Student: A tryptophan sits in a loop of my target, a DUF2399 domain-containing protein from Streptomyces, possibly just one domain of it. What surrounds that residue when a nanobody is placed there?

The target sequence is: MDALASAGCVFAYHGDFDWPGIALANRVMQRYAAEPWRMSAVDYEYLATRAQLNGTPSIALIGPSSEAAWDKELAPTMDALGIALHEEAALDLLLEDLG

The starting nanobody is: QVQLVESGGGLVQPGGSLRLSCAASGSLSSIDGVGWYRQAPGKQRELVAHIDSGGSTDYADSVKGRFTISRDNAKNTVYLQMNSLKPEDTAVYYCNENGLKRIGGGYLLNGRISSWGQGTQVTVSS

A model of the two together, with the target as the first chain:
């Protein structure tokens, strides 16, 4: 909602929380001048915690890390938790933002 | 500027079905996507279903498996098929354009300002 309240022509992007996903998000955000959409370190931590509490099987975070151009705390937070999240993990929140 | 007009609402019993229509005043292909929203008295409007220009669909958890969104570009119309209706589905339903798209492994939103139509009332009552 907050990232979407801006005047028209503002793009927002949400992708996977895994290293290829972060690298892709950097490129998409640069190409479209898009803002992160529920993609901060705080968002990641919330979603990872929620998945664990819901009993969702953990997906191991593997491969070479990538810095997130939009949030310097994201990569260290992902490293610390070691959990990957697919983009669908936040779908309910993304749809709520659109309401 | 494309205008969207809702129709097809009505009174049904629990378990019943309705098909809502969202008719576009211009070419449906000129907009990135369409969302169906609902607003019950005293509650915030919520998105229940979305379809993008490529045909990708997304649904709120509360309606998954019961509602189906579809589009007919030739008729410039988006439909919401609502099955297994429950009293909690009672609301005014609105359609509006929405810039949400799937991009590879993610979601890209093109924020746009649109005005809301009058909506169509759906009442599920025994």
């Amino acid at each position: 909602m907050d990232a979407l309240a801006s005047a028209g022509c503002v793009f927002a992007y949400h992708g996977d929380f895994d290293w290829p996903g972060i690298a892709l998000a950097n490129r998409v955000m640069q190409r479209y001048a898009a803002e992160p959409w529920r993609m901060s370190a705080v968002d990641y931590e919330y979603l990872a915690t929620r998945a664990q509490l819901n009993g969702t099987p953990s997906i191991a975070l593997i491969g070479p890390s990538s810095e997130a151009a939009w949030d310097k705390e994201l990569a260290p937070t992902m490293d610390a938790l070691g959990i990957a999240l697919h983009e669908e993990a936040a779908l309910d929140l993304l749809l709520e933002d659109l309401g | 500027q494309v205008q969207l007009v809702e129709s097809g609402g009505g009174l049904v019993q629990p378990g019943g079905s309705l098909r809502l229509s969202c008719a576009a005043s211009g070419s449906l292909s000129s907009i990135d996507g369409v969302g169906w929203y609902r607003q019950a008295p005293g509650k915030q409007r919520e998105l229940v279903a979305h379809i993008d220009s490529g045909g990708s669909t997304d649904y709120a958890d509360s309606v998954k498996g019961r509602f189906t969104i579809s589009r007919d570009n030739a008729k410039n119309t988006v439909y919401l098929q609502m099955n297994s209706l429950k009293p909690e589905d009672t609301a005014v339903y609105y359609c509006n354009e929405n810039g949400l798209k799937r991009i590879g492994g993610g979601y890209l939103l093109n924020g746009r300002i649109s005005s809301w139509g009058q909506g169509t009332q759906v009442t599920v009552s025994s």

Tutor: Every structure and outcome here comes from prediction, with no binding measured experimentally. Numbering runs sequentially along each chain, without an antibody scheme.

That tryptophan is the target's Trp37, and the binder's CDR3 lays Leu100 and Leu109 against it and target Leu98. Binder Tyr107, Leu109 and Gly111 form backbone hydrogen bonds with target His14, Ala12 and Val10, along a strand. The binder's framework meets target Leu95, Leu98 and Gly99.

Student: What happens in CDR3 with tyrosine in place of both Leu100 and Arg102, leucine in place of Tyr107 and isoleucine in place of Leu109?

Tutor: The modelled interaction gets much weaker, and no reliable pose emerges. These replacements disturb both leucines on target Trp37, Arg102's salt bridge to target Glu87, and Tyr107's packing on target Glu87, Leu91 and Leu94. Their effects cannot be separated.

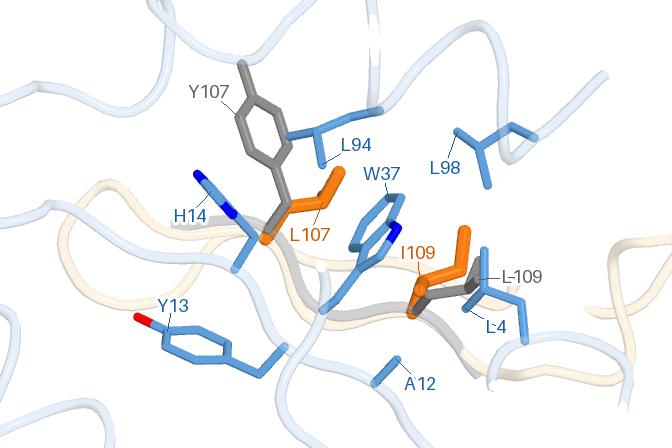
Leucine in place of Tyr107 and isoleucine in place of Leu109 near target His14 and Trp37, with old side chains gray, new ones orange and target residues blue. Each close-up shows one of several predicted models, with close polar atoms joined by dashes; the discussion ignores those that don't recur across predictions.

Student: And proline in place of Ile113, in CDR3?

Tutor: Predicted strength stays about level. The isoleucine has no consistent partner, proline only grazes target Leu98, and binder Gly111 loses its hydrogen bond to target Val10. That bond may be dispensable. The parent sequence, our best so far, stays.

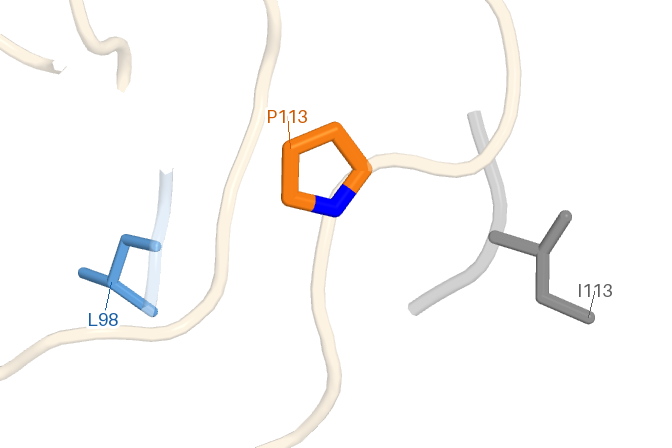
Proline in place of Ile113 near target Leu98, with the old binder overlaid on the new pose.

Student: What about lysine in place of Gly105?

Tutor: The modelled interaction weakens. This CDR3 glycine brushes target Tyr13, Asp16 and Glu87, whereas lysine packs against Asp16. Despite the opposite charges, the loop may need glycine's backbone freedom more.

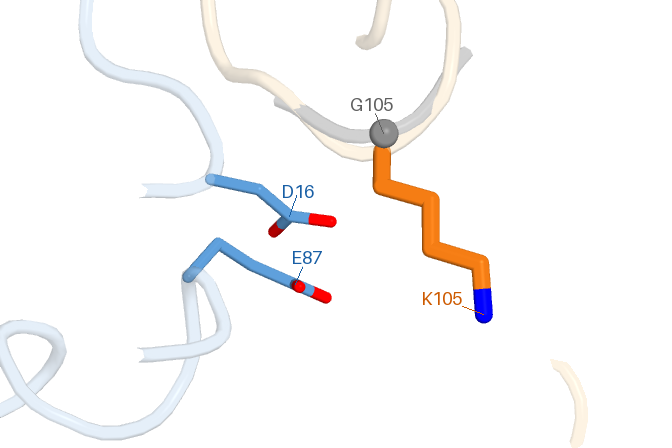
Lysine in place of Gly105, with target Asp16 and Glu87.

Student: Suppose CDR3 takes isoleucine in place of Asn98, arginine in place of Leu100, lysine in place of Leu109 and leucine in place of Ile113?

Tutor: That step leaves the modelled interaction far weaker, without a dependable pose. Asn98 and Ile113 contribute little contact, but both leucines cover target Trp37 and Leu98. Putting charges on that greasy surface is a likely cause.

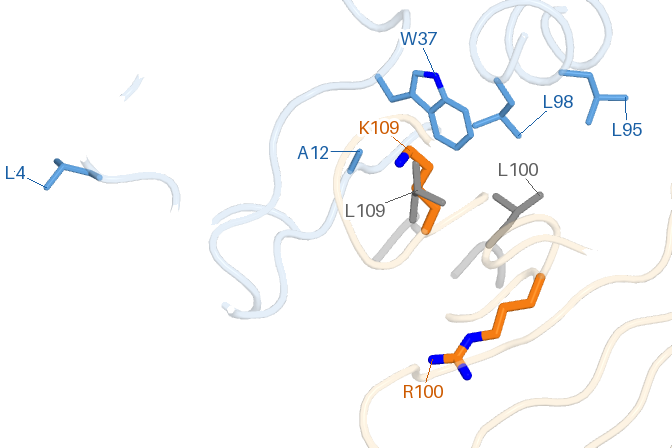
Lysine in place of Leu109 and arginine in place of Leu100, around target Trp37 and Leu98.

Student: How about serine in place of Gly33 in CDR1, with tyrosine in place of Asp58 in CDR2?

Tutor: The modelled interaction gets stronger, and both enter the parent sequence. Position 33 has no stable contact either way. Aspartate hardly reaches target Leu91, while tyrosine lies against Leu91, Asp92 and Leu95. A ring plausibly suits this leucine-rich, acidic helix better than another negative charge, though serine may contribute.

Binder Tyr37 also gains a hydrogen bond to target Leu95's backbone, and binder His50 packs on that leucine. Binder Asn98 settles against target Leu98 as binder Leu47 leaves it.

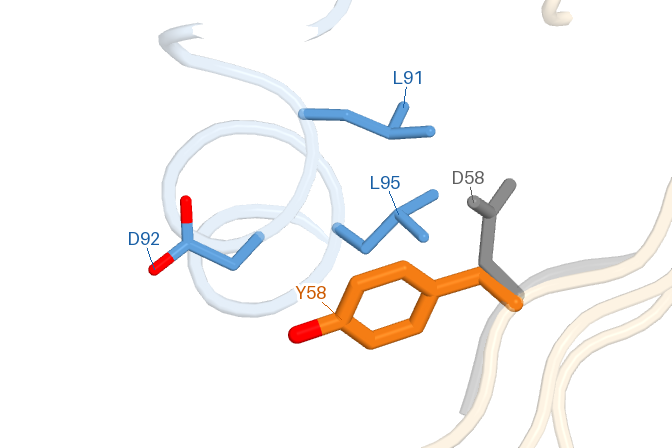
Tyrosine in place of Asp58 beside target Leu91, Asp92 and Leu95, with the old binder overlaid on the new pose.

Student: What does arginine in place of Leu100 do alone?

Tutor: It makes the modelled interaction much weaker, leaving no trustworthy pose. Leucine's nonpolar packing on target Trp37 and Leu98 apparently cannot be supplied by a long, charged side chain.

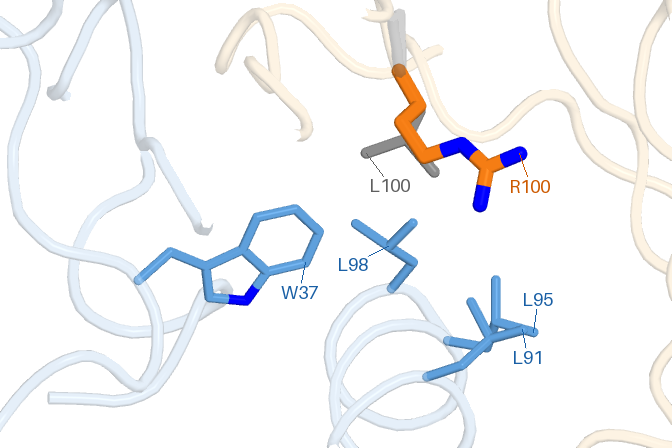
Arginine in place of Leu100, near target Trp37, Leu95 and Leu98.

Student: Take isoleucine in place of Leu109, tyrosine in place of Asn110, asparagine in place of Arg112 and proline in place of Ile113.

Tutor: Together they weaken the modelled interaction. Isoleucine keeps the bond to target Ala12 and the packing on Trp37 and Leu98, but trades contact with Leu4 for Ala12. Position 110 stays on target Phe11, and Asn112 skims target Gly8, where arginine has no partner. Proline gives up target Ala5 and just reaches Leu98. The lost packing might matter, but no replacement is isolated.

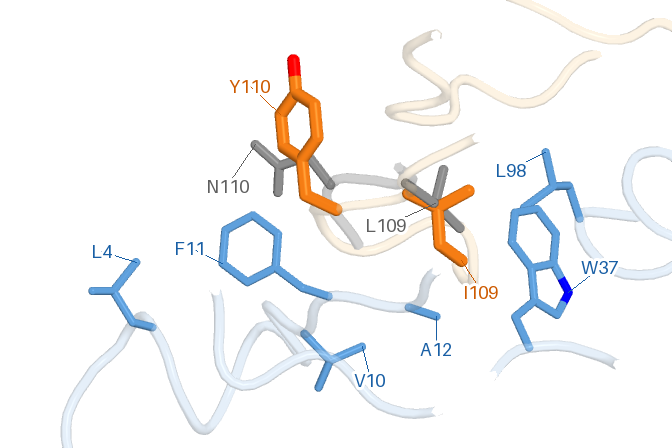
Isoleucine in place of Leu109 and tyrosine in place of Asn110, with target Leu4, Phe11 and Trp37.

Student: And glutamine in place of His50 in CDR2, with tryptophan in place of Tyr107?

Tutor: The modelled interaction becomes far weaker. Glutamine loses histidine's packing on target Leu95. Tryptophan retains target His14 and Leu91 but loses Glu87 and Leu94. Binder Tyr37 and Tyr58 shed contacts too, suggesting a looser fit along the helix that new contacts, including binder Gln44's hydrogen bond to target Glu96, do not offset.

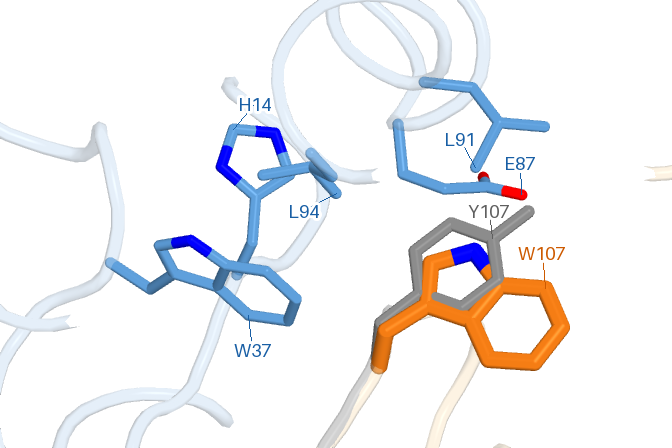
Tryptophan in place of Tyr107, with target His14, Glu87, Leu91 and Leu94.

Student: What of isoleucine in place of Leu28, tyrosine in place of Asp32 and threonine in place of Val34, all in CDR1, plus tyrosine in place of Asn110?

Tutor: This step strengthens the modelled interaction, so the parent sequence takes all four. The CDR1 positions have no lasting target contact before or after. Tyrosine, like asparagine, rests on target Phe11, perhaps covering its ring better. Binder Asn96 gains a hydrogen bond to target Leu98's backbone, while binder Gly111 loses its bond to target Val10. Credit belongs to the group.

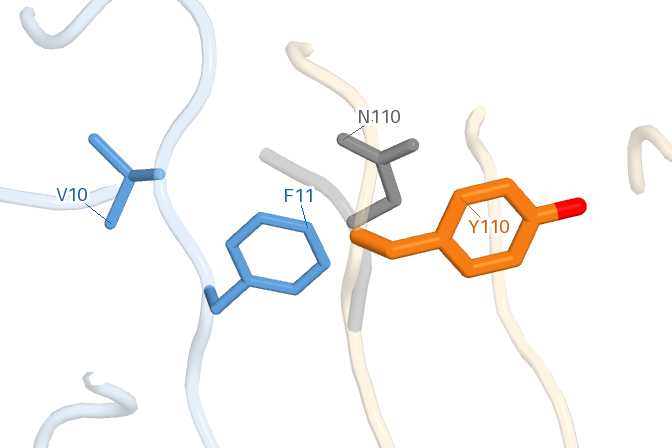
Tyrosine in place of Asn110, beside target Val10 and Phe11.

Student: What follows from glutamate in place of the binder's Gly99, in CDR3?

Tutor: A stronger modelled interaction, and glutamate is carried forward. Neither residue holds on to the target, and binder Tyr107 loses its packing on target Leu94, so the contacts do not explain the gain.

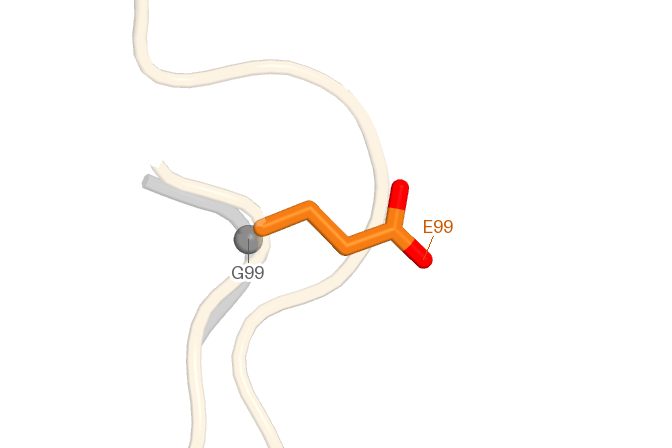
Glutamate in place of Gly99, with no target residue near enough to draw.

Student: Now tryptophan in place of Tyr107, with isoleucine in place of Gly111?

Tutor: The modelled interaction weakens sharply. Tryptophan keeps the bond to target His14 but moves from Leu91 to Glu87. Isoleucine packs on target Val10, where glycine only brushes Gly8. Either larger side chain could strain the loop's fit.

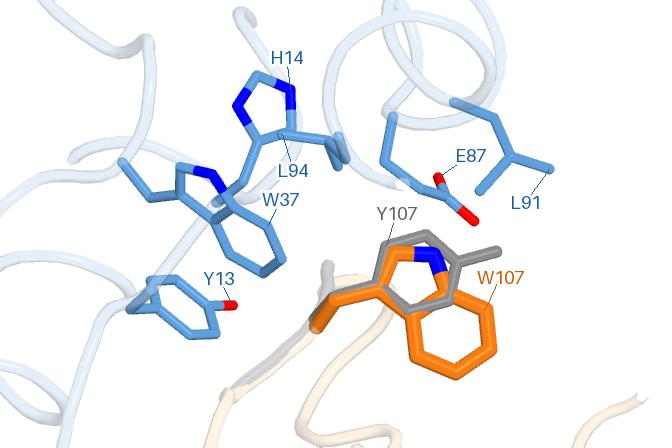
Tryptophan in place of Tyr107, near target His14, Glu87 and Leu91.

Student: And leucine in place of Tyr110?

Tutor: The modelled interaction is essentially unchanged. Both pack on target Phe11, so an aromatic ring seems optional. The parent sequence keeps tyrosine.

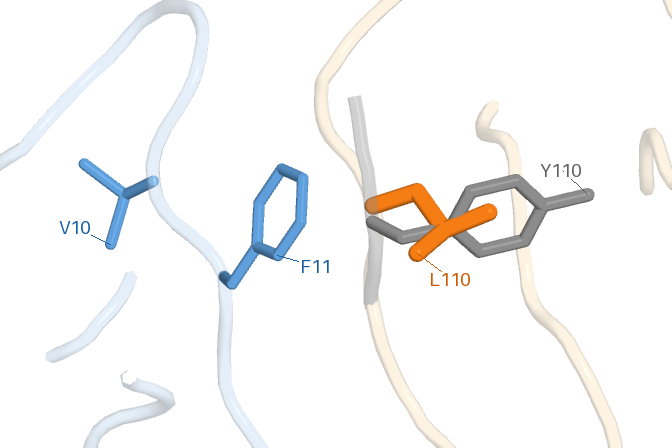
Leucine in place of Tyr110, beside target Val10 and Phe11.

Student: How does tryptophan in place of Leu100 fare?

Tutor: The modelled interaction is much weaker. Leucine here packs on target Trp37, while tryptophan reaches Leu95 and Leu98 as well, and binder Tyr107 regains target Leu94. More contact need not mean a better fit: the bulky ring may crowd this spot.

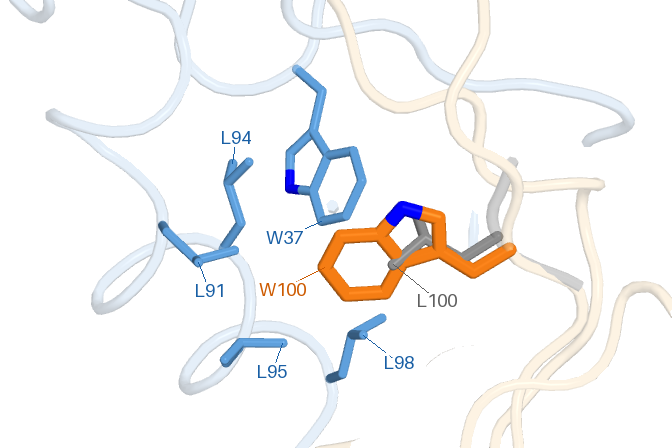
Tryptophan in place of Leu100, among target Trp37, Leu95 and Leu98.

Student: What about methionine in place of Gly104, in CDR3?

Tutor: It weakens the modelled interaction. Glycine grazes target Leu24, and methionine adds only a light touch on Tyr13. Binder Arg102, Gly105 and Tyr107 gain contacts with target Glu88, Asp16 and Leu94, respectively. However, binder Ile103 loses its hydrogen bond to target Tyr13, and binder Leu108 leaves target Tyr32, suggesting an unfavorable reshaping of the loop.

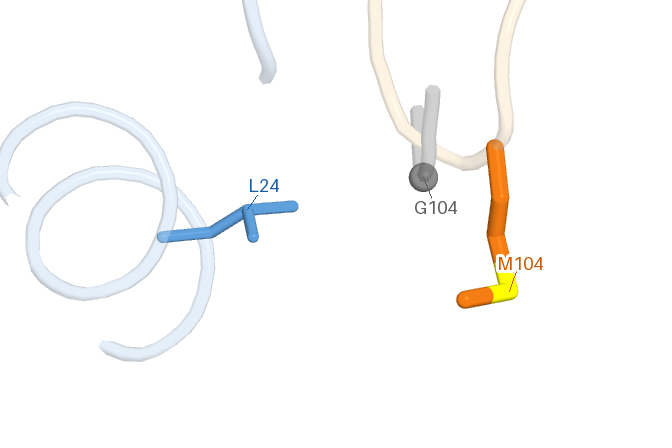
Methionine in place of Gly104, near target Leu24.

Student: Consider glutamate in place of Tyr107 and tyrosine in place of Leu109.

Tutor: The modelled interaction falls steeply, and the pose becomes uncertain. Glutamate would put a charge by target Leu91 and the acidic Glu87. Tyrosine may be too large for leucine's space among target Leu4, Trp37 and Leu98. Either could be responsible.

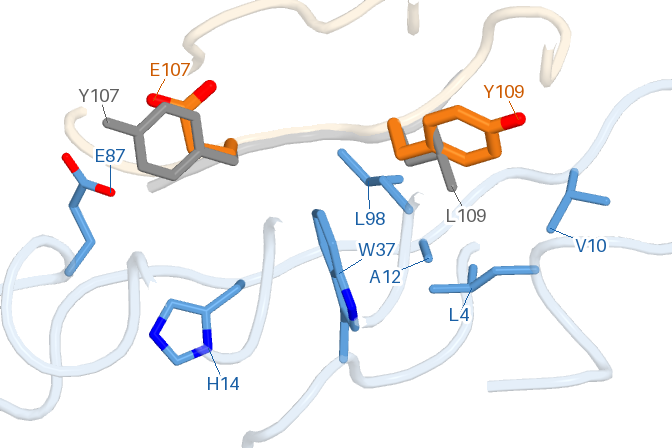
Tyrosine in place of Leu109 and glutamate in place of Tyr107, with target Leu4, Trp37 and Glu87.

Student: And serine in place of Leu100, with histidine in place of Tyr110?

Tutor: The pair makes the modelled interaction far weaker. Histidine keeps target Phe11 and adds Cys9, but serine loses leucine's hold on target Trp37. That lost packing is the likelier cause, though it is not isolated.

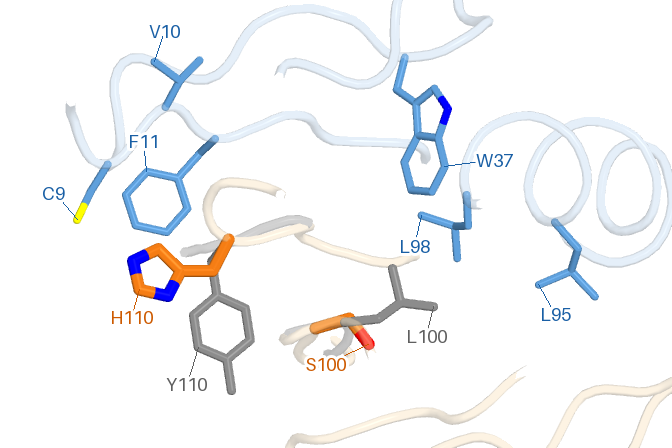
Histidine in place of Tyr110 and serine in place of Leu100, with target Cys9, Phe11 and Trp37.

Student: What happens with aspartate in place of Tyr58 and isoleucine in place of Leu109?

Tutor: The modelled interaction gets much weaker, with no convincing pose. Aspartate removes the ring lying on target Leu91, Asp92 and Leu95, and isoleucine branches closer to the backbone beside target Trp37. Each appears in earlier designs that hold a pose, so the combination may matter.

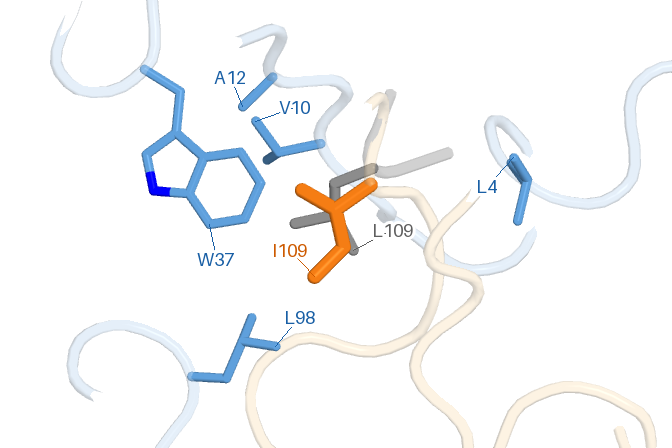
Isoleucine in place of Leu109, near target Leu4, Ala12, Trp37 and Leu98.

Student: How about phenylalanine in place of Gly106, serine in place of Tyr107, and tyrosine in place of both Gly111 and Ile113?

Tutor: Again the modelled interaction is far weaker, and the binder's placement is unreliable. Gly106 lies lightly along target Tyr13, His14 and Gly15, and Gly111 by target Gly8, so rings there may obstruct the strand pairing. Serine also removes the ring on target Leu91, while Ile113 has no regular contact to lose.

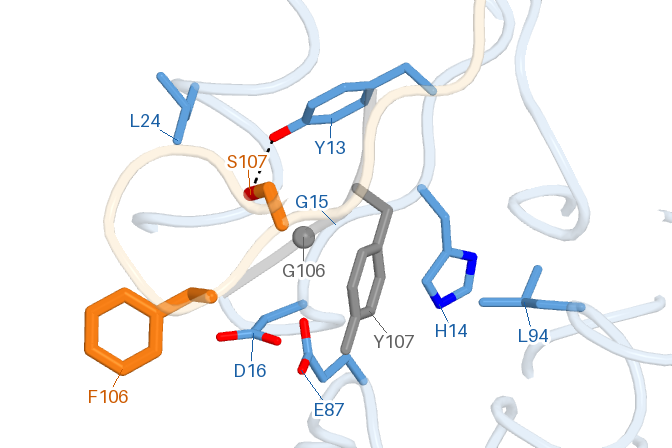
Serine in place of Tyr107 and phenylalanine in place of Gly106, with target Tyr13, His14 and Gly15.

Student: And valine in place of Tyr107?

Tutor: The modelled interaction gets weaker. The backbone bond to target His14 survives, but the packing on Leu91 goes, suggesting that tyrosine's reach matters.

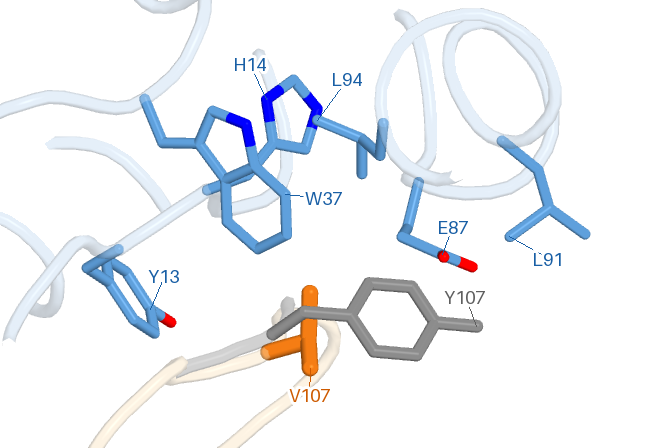
Valine in place of Tyr107, with target His14 and Leu91.

Student: Which design is best overall?

Tutor: The parent sequence carrying Ile28, Tyr32, Ser33, Thr34, Tyr58, Glu99 and Tyr110. Its interface is confidently predicted, and its modelled interaction is far stronger than the starting nanobody's.

Its sequence is: QVQLVESGGGLVQPGGSLRLSCAASGSISSIYSTGWYRQAPGKQRELVAHIDSGGSTYYADSVKGRFTISRDNAKNTVYLQMNSLKPEDTAVYYCNENELKRIGGGYLLYGRISSWGQGTQVTVSS

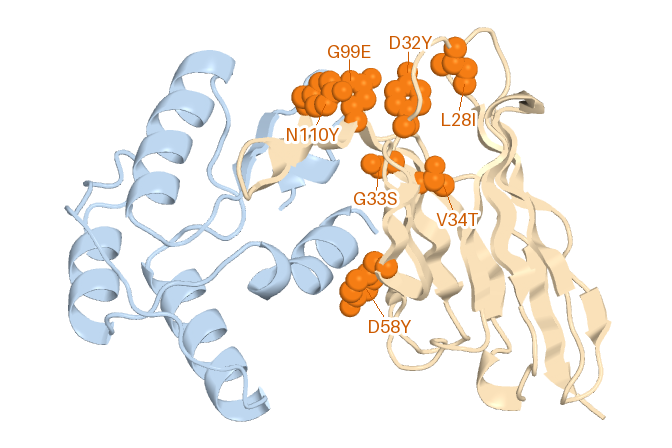
The whole final complex, with the target pale blue, the binder pale orange and side chains that differ from the start as orange spheres.

Student: So what does this target want from a binder?

Tutor: The predictions favor a CDR3 that pairs its backbone with target Ala12 and His14 and sets medium-sized nonpolar side chains, Leu100 and Leu109, against target Trp37. They favor tyrosine at binder 107, reaching target Leu91, and designs with tyrosine at 58, covering the helix around target Leu95 alongside binder Tyr37, Leu47 and His50. Binder Arg102 supplies a salt bridge to target Glu87, and position 110 accepts tyrosine or leucine on target Phe11. Glutamate is preferred to glycine at binder 99, for reasons the contacts leave open.

They argue against charge or a bulky ring at binder 100, shortening Tyr107, and long side chains in place of Gly104 or Gly105, even when a replacement adds contacts.